The target is an RNase H1/viroplasmin domain-containing protein from Bacillota, and the binder is a 94-residue helical minibinder. Both structures and binding changes are computed: a model predicted each interface and scored it, and nothing was measured in the laboratory.

Target sequence: MAKKKIYAVRKGHKTGLFYTWDECKKAVHGYSGAEYKGFLTKEEAEAFLNIGAAKIITNKNSSRQQLV

Starting design: SDDDSTEGLDIPISPADARKVIDILPPESQDFMNTTFKTNPKISAATFIDTANNTLDDLIEKAPEKAKYLFAKKRRLRRAKRAIRRAARAAANQ

A model of the two together, with the target as the first chain:
Amino acid sequence: MAKKKIYAVRKGHKTGLFYTWDECKKAVHGYSGAEYKGFLTKEEAEAFLNIGAAKIITNKNSSRQQLV
Amino acid sequence: SDDDSTEGLDIPISPADARKVIDILPPESQDFMNTTFKTNPKISAATFIDTANNTLDDLIEKAPEKAKYLFAKKRRLRRAKRAIRRAARAAANQ
Repeated sequence: MAKKKIYAVRKGHKTGLFYTWDECKKAVHGYSGAEYKGFLTKEEAEAFLNIGAAKIITNKNSSRQQLV
Repeated sequence: SDDDSTEGLDIPISPADARKVIDILPPESQDFMNTTFKTNPKISAATFIDTANNTLDDLIEKAPEKAKYLFAKKRRLRRAKRAIRRAARAAANQ
């Protein structure tokens, strides 16, 4: 069984994370130049939006391991 | 480092390739995908194929008794994705 997807909308009528395909459709339908993608994990979806991933990259502790 | 790379697919999908993708899908997905292409004619191949997969995953969630049928369509879509990427790479290198 496929895991439930999380949808990240970078450009659309609304941006952010959406947990159903129906809500993602509302955010992107009819929007010229929409950017969005479905992911299996919230971490990947947040990385696509440059959320959380930016904190990993800018970790003040200088650790390059699992600071996510 | 999966085959989920969008390399070679960040270009607008051609009308011919869009129709190949749409023809794979069940009728419920075809209507949405036709509308998507009509309203976004410059949609990238990557986004269009991802959208097709999203419609299939939603159908699997809503009708799990059809999962084997719908997963077969996902496999056909993956083959089409590879063919589209291969053609795009060949054109870029020529």

The starting design laid its second and third helices against the target. Phe32, on helix 2, rested against the target's Trp21, Lys25 and His29, with Thr35 also touching His29. Helix 3 supplied most of the remaining contacts. Thr51, Asn54, Thr55 and Asp58 gathered around the target's Trp21, and Thr51 also hydrogen-bonded to the target's Tyr36. Asn54 hydrogen-bonded to the target's Lys5 and touched its Tyr7, while Thr47 lay against Tyr36.

Charged and polar contacts framed this center. Binder Asp57 formed a salt bridge with the target's Lys5, and binder Lys62 formed one with the target's Asp22. Asp50 lay against the target's Lys37 and hydrogen-bonded to the backbone of Gly38. One feature looked unfavorable: binder Asp58 sat close to the target's Asp22, which carries the same negative charge.

## Step 1: lysine in place of Phe71

The substitution put lysine in place of Phe71, on helix 4. Computed binding stayed essentially level, and the parent was kept. Phe71 had no lasting contact with the target, and neither did Lys71. Exchanging a large aromatic side chain for a charged one therefore changed little at the interface, probably because this position lies outside it.

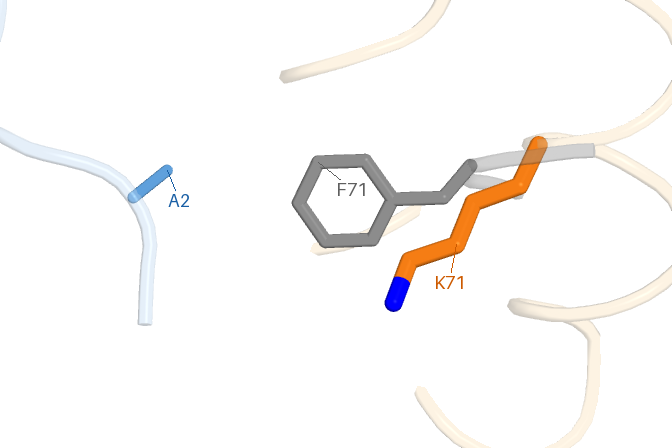
Lysine in place of Phe71, with the old side chain in gray, the new one in orange and the target's Ala2 in blue. These views use one predicted model apiece and draw its polar contacts as dashes; only those that persist from model to model count as bonds in the text.

## Step 2: glutamate in place of Thr6, glycine in place of Glu61

Two substitutions came together: glutamate in place of Thr6, in the N-terminal loop, and glycine in place of Glu61, on helix 3. The predicted effect was neutral, and the parent did not change. Residue 6 made only a light contact with the target's Lys37 before and after, despite its new negative charge. Glu61 had grazed the target's Lys4, a contact that glycine, with no side chain to offer, did not keep. Elsewhere, binder Asn40 gained a hydrogen bond to the backbone of the target's Gly33, while Thr47 lost its contact with the target's Tyr36. These small gains and losses may have offset one another.

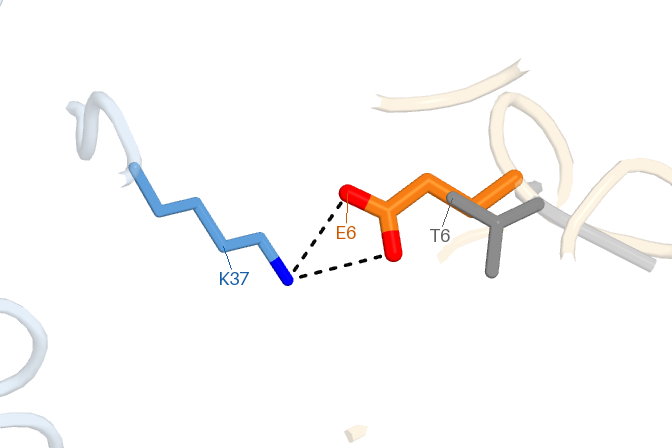
Glutamate in place of Thr6, near the target's Lys37, with the old binder laid onto the new pose.

## Step 3: aspartate in place of Thr6, leucine in place of Thr36

This step paired aspartate in place of Thr6 with leucine in place of Thr36, on helix 2. The design came out far ahead in the prediction and became the new parent. Asp6 had no lasting contact in this model, whereas Leu36 lightly touched the target's Tyr36, which Thr36 had not reached.

The wider interface shifted too. Phe32 added contact with the target's Val28, the backbone of binder Thr39 hydrogen-bonded to the target's Ser32, and the Asn40 side chain hydrogen-bonded to the backbone of the target's Tyr31. Asp50 lost its hydrogen bond to the backbone of Gly38. The nonpolar leucine may have helped, but the pair was tested together, so this step alone cannot divide the credit.

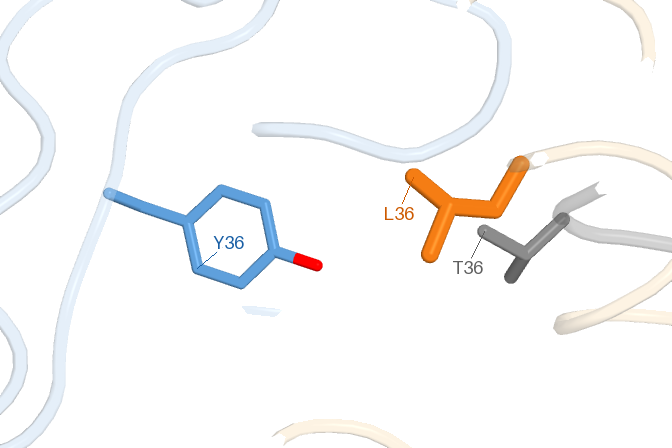
Leucine in place of Thr36, beside the target's Tyr36.

## Step 4: methionine in place of Thr55

Methionine took the place of Thr55, on helix 3. The substitution was expected to enhance affinity, by a plain margin, and was carried forward. Thr55 had already touched the target's Trp21; Met55 kept that contact and added one with the target's Lys25. A likely reason is that methionine's longer, nonpolar side chain covers more of the target's surface than threonine's short one.

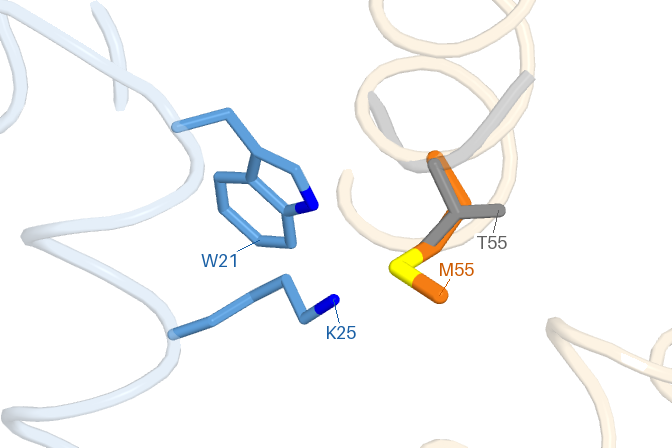
Methionine in place of Thr55, with the target's Trp21 and Lys25.

## Step 5: tyrosine in place of Asn54

Tyrosine replaced Asn54, near the middle of helix 3. Computed binding went up again, plainly, and Tyr54 joined the parent. Asn54 had hydrogen-bonded to the target's Lys5 and touched its Trp21. Tyr54 instead lay against the target's Lys5, Tyr7, Trp21, Tyr36 and Gly38, and its side chain hydrogen-bonded to the backbone of Gly38.

There were costs: binder Asp50 lost a salt bridge with the target's Lys5, and Met55 lost its contact with Lys25. The broad new contact probably outweighed them, since tyrosine combines a large aromatic ring with a polar hydroxyl group.

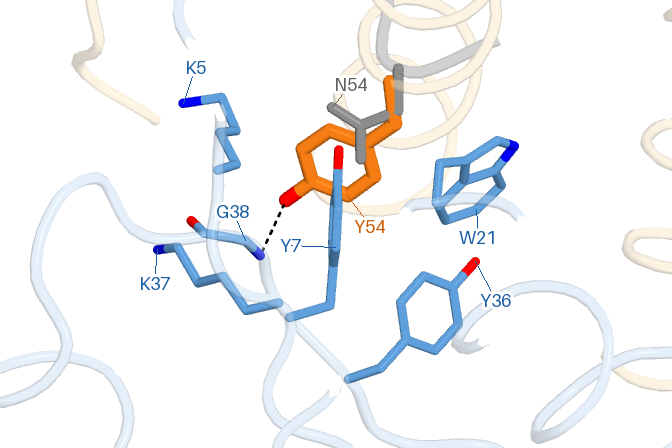
Tyrosine in place of Asn54, among the target's Lys5, Tyr7, Trp21, Tyr36, Lys37 and Gly38.

## Step 6: aspartate in place of Glu61

Aspartate was substituted for Glu61, on helix 3. The prediction showed no meaningful change, so the parent stood. In the parent, Glu61 formed a salt bridge with the target's Lys4; Asp61 did not hold it. Aspartate has the same charge but a shorter side chain, which may explain the lost contact. Its loss carried no visible penalty, suggesting that this salt bridge contributed little to the computed result.

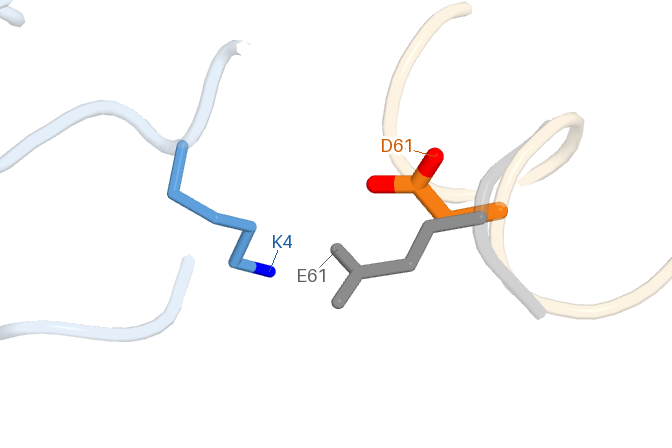
Aspartate in place of Glu61, near the target's Lys4.

## Step 7: glutamine in place of Asp57

Glutamine took the place of Asp57, also on helix 3. Predicted affinity was about the same, and the parent was retained. Asp57 no longer formed the salt bridge seen in the starting design; in the parent it touched the target's Ala2. Gln57 made no lasting contact. Removing both the charge and this small contact made little difference, so neither appears important here.

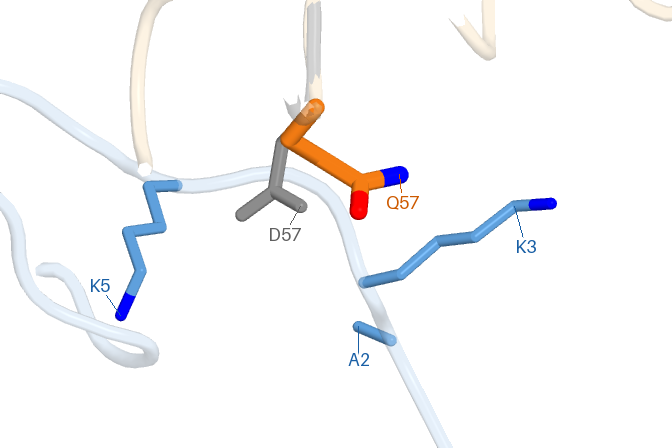
Glutamine in place of Asp57, near the target's Ala2, Lys3 and Lys5.

## Step 8: arginine in place of Lys62

Arginine replaced Lys62, toward the end of helix 3. Computed binding held steady, and Lys62 remained in the parent. Lys62 formed a salt bridge with the target's Asp22, but Arg62 did not settle into one, although it carries the same positive charge. The contact was lost without a predicted cost, which suggests that it was not a major support.

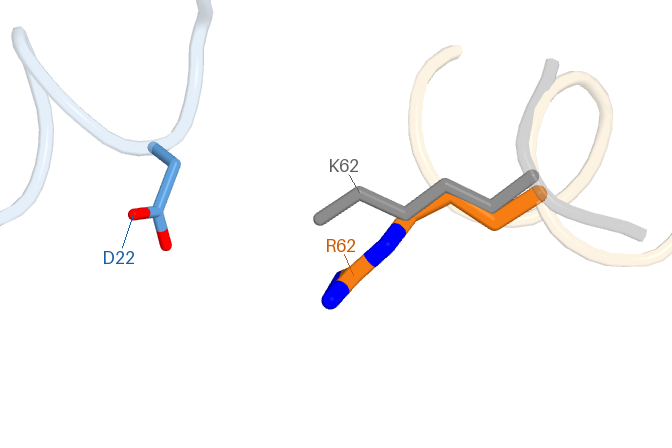
Arginine in place of Lys62, near the target's Asp22.

## Step 9: valine in place of Phe32 and of Ile60

Valine was substituted at two positions, Phe32 on helix 2 and Ile60 on helix 3. The pair came out behind in the prediction, by a plain margin, and was not carried forward. Phe32 had touched the target's Trp21, Lys25, Val28 and His29; Val32 kept only Lys25. Val60 lost the contact that Ile60 had made with the target's Ala2, and Tyr54 lost its contact with Lys5. Valine is smaller than phenylalanine and has no aromatic ring, which probably mattered at position 32, but the two substitutions were not tested apart.

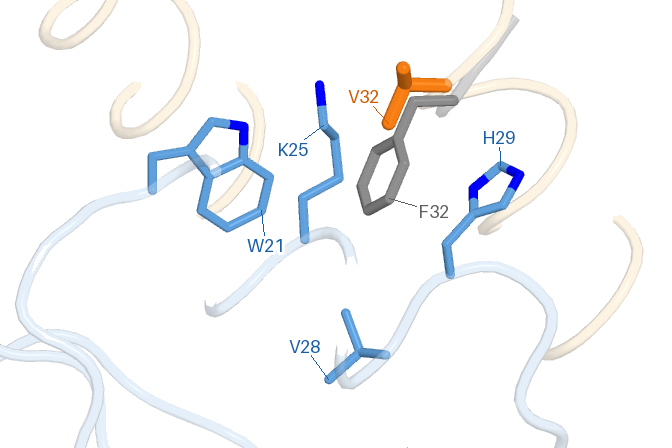
Valine in place of Phe32, with the target's Trp21, Lys25, Val28 and His29.

## Step 10: leucine in place of Tyr54, methionine in place of Asp58

Leucine in place of Tyr54 was combined with methionine in place of Asp58, both on helix 3. The predicted effect was strongly negative, and the parent was kept. Leu54 retained contact with the target's Tyr7 and Trp21 but lost Lys5, Tyr36 and Gly38, including the hydrogen bond to the Gly38 backbone. Met58 still touched Trp21 and removed the like charge near the target's Asp22.

Leucine is smaller than tyrosine and has no polar group in its side chain, so the losses at position 54 are a plausible cause. The share due to Met58 remains unknown.

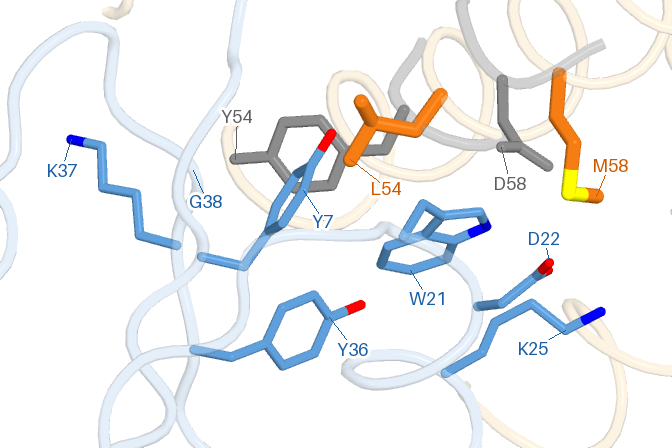
Leucine in place of Tyr54 and methionine in place of Asp58, with the target's Tyr7, Trp21, Asp22, Lys25, Tyr36, Lys37 and Gly38.

## Step 11: tryptophan in place of Phe32

Tryptophan took the place of Phe32, on helix 2. The model saw no real difference, and phenylalanine stayed in the parent. Trp32 kept all four of Phe32's contacts, with the target's Trp21, Lys25, Val28 and His29, and added a hydrogen bond to His29. Met55 also regained contact with Lys25. Both side chains are large and aromatic, which may be why they were nearly interchangeable; the extra contacts brought no clear predicted gain.

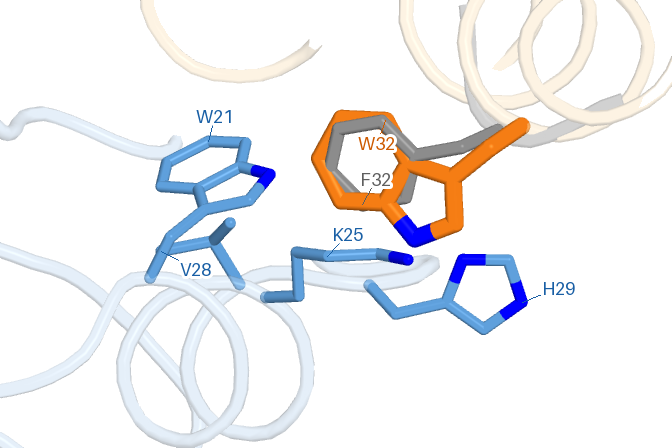
Tryptophan in place of Phe32, with the target's Trp21, Lys25, Val28 and His29.

## Step 12: aspartate in place of Glu61, histidine in place of Lys62

Two neighbors on helix 3 changed together: aspartate replaced Glu61 and histidine replaced Lys62. Computed binding was essentially unmoved, and so was the parent. The salt bridges from Glu61 to the target's Lys4 and from Lys62 to the target's Asp22 both disappeared, and neither new side chain made a lasting contact. Even together, these two charged contacts seem to have added little to the prediction.

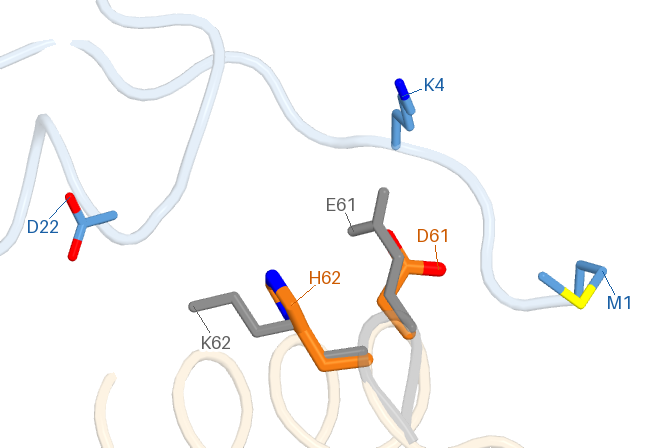
Aspartate in place of Glu61 and histidine in place of Lys62, near the target's Met1, Lys4 and Asp22.

## Step 13: isoleucine in place of Asp57

Isoleucine replaced Asp57, on helix 3. Predicted affinity again showed no clear shift, and the parent remained as it was. Asp57 and Ile57 both touched the target's Ala2. A nonpolar side chain might be expected to suit alanine better than a charged one, but any such benefit was too small to show.

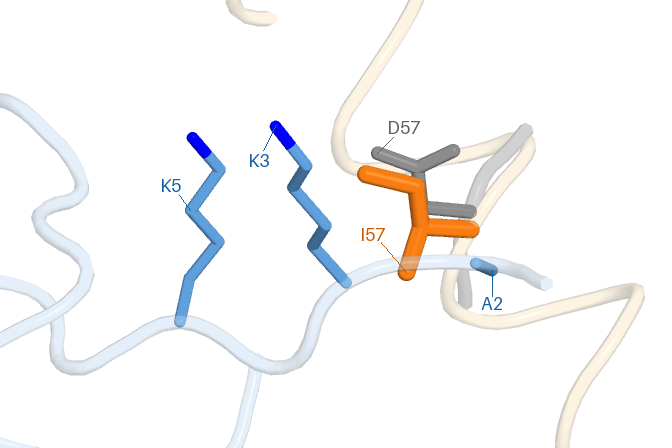
Isoleucine in place of Asp57, near the target's Ala2, Lys3 and Lys5.

## Step 14: glycine in place of Asp50

Glycine was substituted for Asp50, near the start of helix 3. The predicted effect was negligible, and Asp50 was retained. In the parent, Asp50 made only slight contact with the target's Lys37, and Gly50 made none. By this stage the aspartate had already lost its earlier polar contacts, so removing its side chain probably took little away.

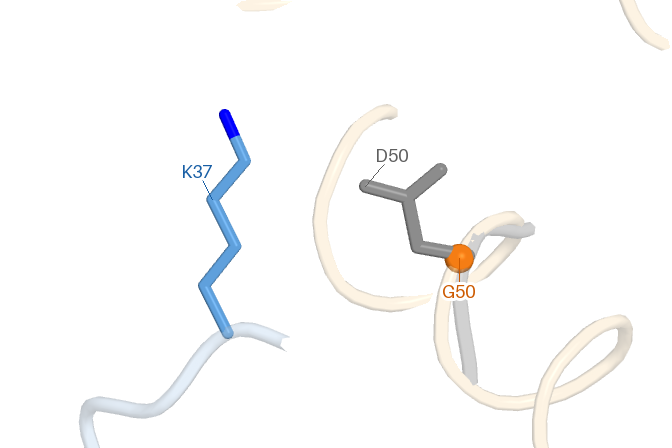
Glycine in place of Asp50, near the target's Lys37.

## Step 15: threonine in place of Asp6

Threonine returned in place of Asp6, in the N-terminal loop. Computed binding did not move appreciably, and Asp6 stayed in the parent. Asp6 now formed a salt bridge with the target's Lys37, which the uncharged Thr6 could not replace. Its loss was tolerated, so the salt bridge seems to have been a minor contributor.

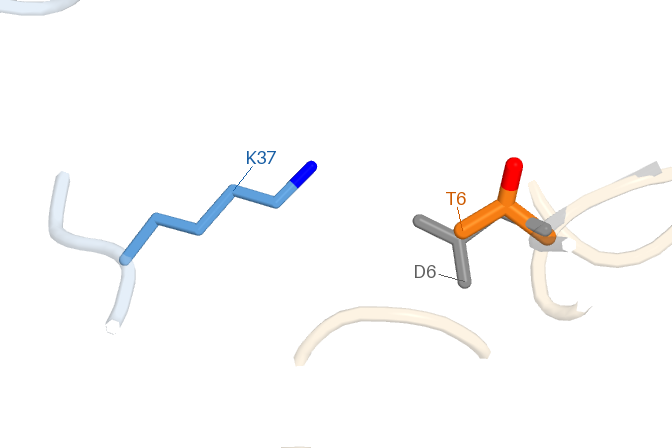
Threonine in place of Asp6, near the target's Lys37.

## Step 16: asparagine in place of Tyr54, arginine in place of Gln94

Asparagine returned in place of Tyr54, together with arginine in place of Gln94 at the C-terminal end. The pair was expected to reduce affinity, plainly, and the parent was kept. Asn54 recovered its hydrogen bond to the target's Lys5 and its contact with Trp21, but lost contact with Tyr7, Tyr36 and Gly38.

Asp50 regained its salt bridge with Lys5, and Met55 its contact with Lys25, yet these did not make up the difference. Residue 94 had no lasting contact in either form. The smaller, non-aromatic side chain at position 54 is therefore the likelier cause, though the pair was not separated.

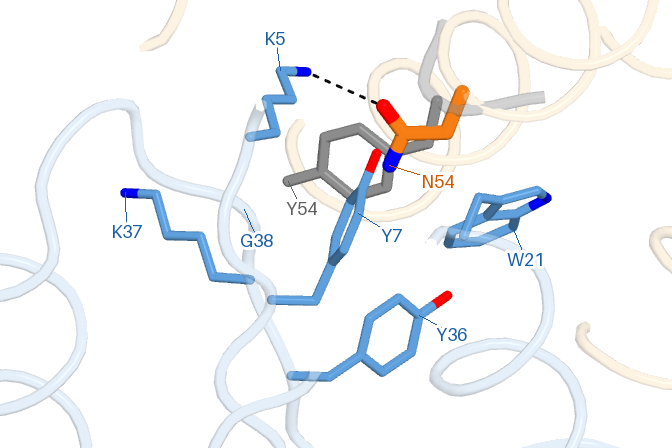
Asparagine in place of Tyr54, with the target's Lys5, Tyr7, Trp21, Tyr36, Lys37 and Gly38.

## Step 17: glutamate in place of Leu36

Glutamate replaced Leu36, on helix 2. The design fell far behind in the prediction, and leucine was kept. Leu36 had touched the target's Tyr36 lightly; Glu36 grazed both that tyrosine and Val28. The count of neighbors does not explain so large a drop. A charged side chain in a place that had held a nonpolar one is a reasonable suspect.

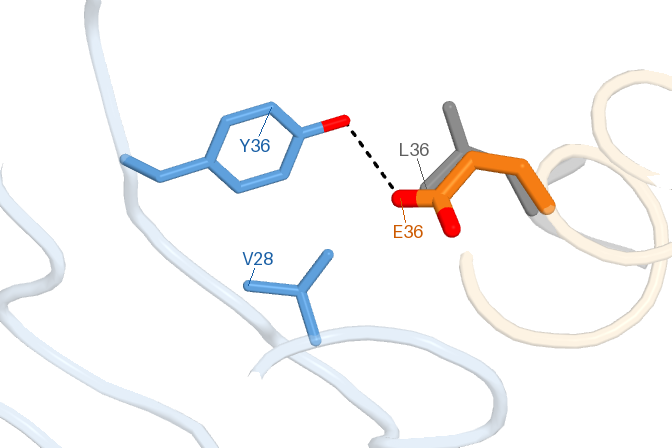
Glutamate in place of Leu36, near the target's Val28 and Tyr36.

## Step 18: serine in place of Asp57

Serine took the place of Asp57, on helix 3. The prediction registered no notable change, and the parent was left intact. Ser57 lost the contact with the target's Ala2. Its side chain is small and uncharged, and the result again suggests that the computed interface depends little on this position.

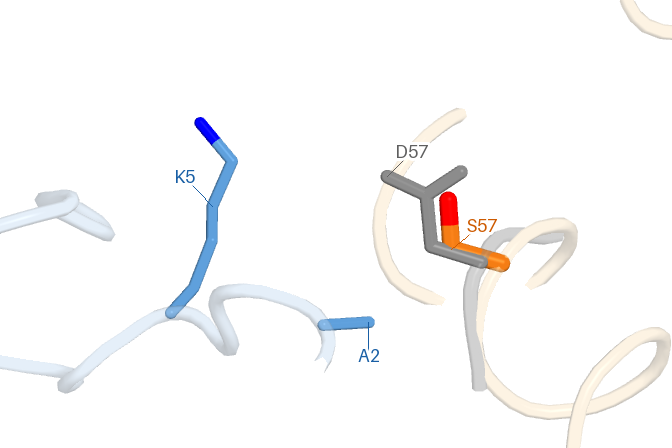
Serine in place of Asp57, near the target's Ala2 and Lys5.

## The final design

The best design overall was the parent that emerged from step 5. It carried aspartate at position 6, leucine at 36, tyrosine at 54 and methionine at 55, and was predicted to bind far better than the starting design.

Final design: SDDDSDEGLDIPISPADARKVIDILPPESQDFMNTLFKTNPKISAATFIDTANYMLDDLIEKAPEKAKYLFAKKRRLRRAKRAIRRAARAAANQ

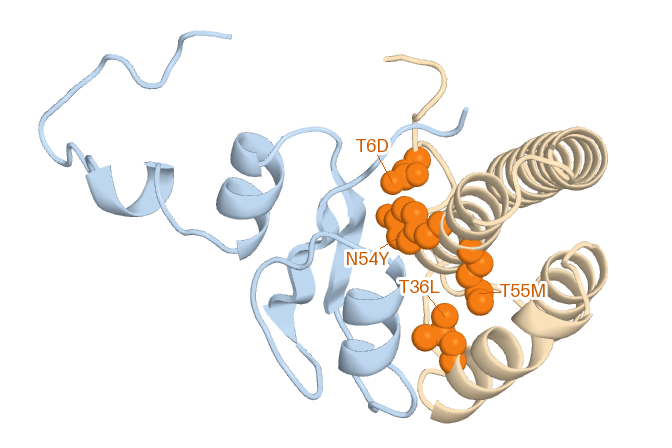
The whole final complex, with the target in pale blue, the binder in pale orange and the side chains that differ from the start as orange spheres.

## What this target wants from a binder

The predictions favored a broad, partly aromatic surface on helices 2 and 3, centered on the target's Trp21. Position 54 stood out. Tyrosine there improved on asparagine when tested alone, and both later replacements came out behind, though each was paired with another substitution. A large aromatic side chain that can also hydrogen-bond appears to suit the surface formed by the target's Lys5, Tyr7, Trp21, Tyr36 and Gly38.

Position 32 appears to need a large aromatic side chain against the target's Trp21, Lys25, Val28 and His29. Phenylalanine and tryptophan performed alike, while valine was part of a losing pair. At position 55, the longer, nonpolar methionine was favored over threonine.

Position 36 favored leucine and strongly disfavored glutamate. Leucine arrived alongside Asp6, but returning position 6 to threonine later changed little, which points toward leucine as the more important of the two. Its light contacts do not fully explain the effect.

Charged contacts at the edge mattered less. Substitutions at positions 6, 50, 57, 61 and 62 could remove salt bridges or small contacts with little predicted change, so these sites offer freedom more than affinity. The predictions advise against shrinking the aromatic side chains at 32 and 54 or placing a negative charge at 36. Whether removing the like charge at position 58 would help remains open, because it was tested only alongside the loss of Tyr54.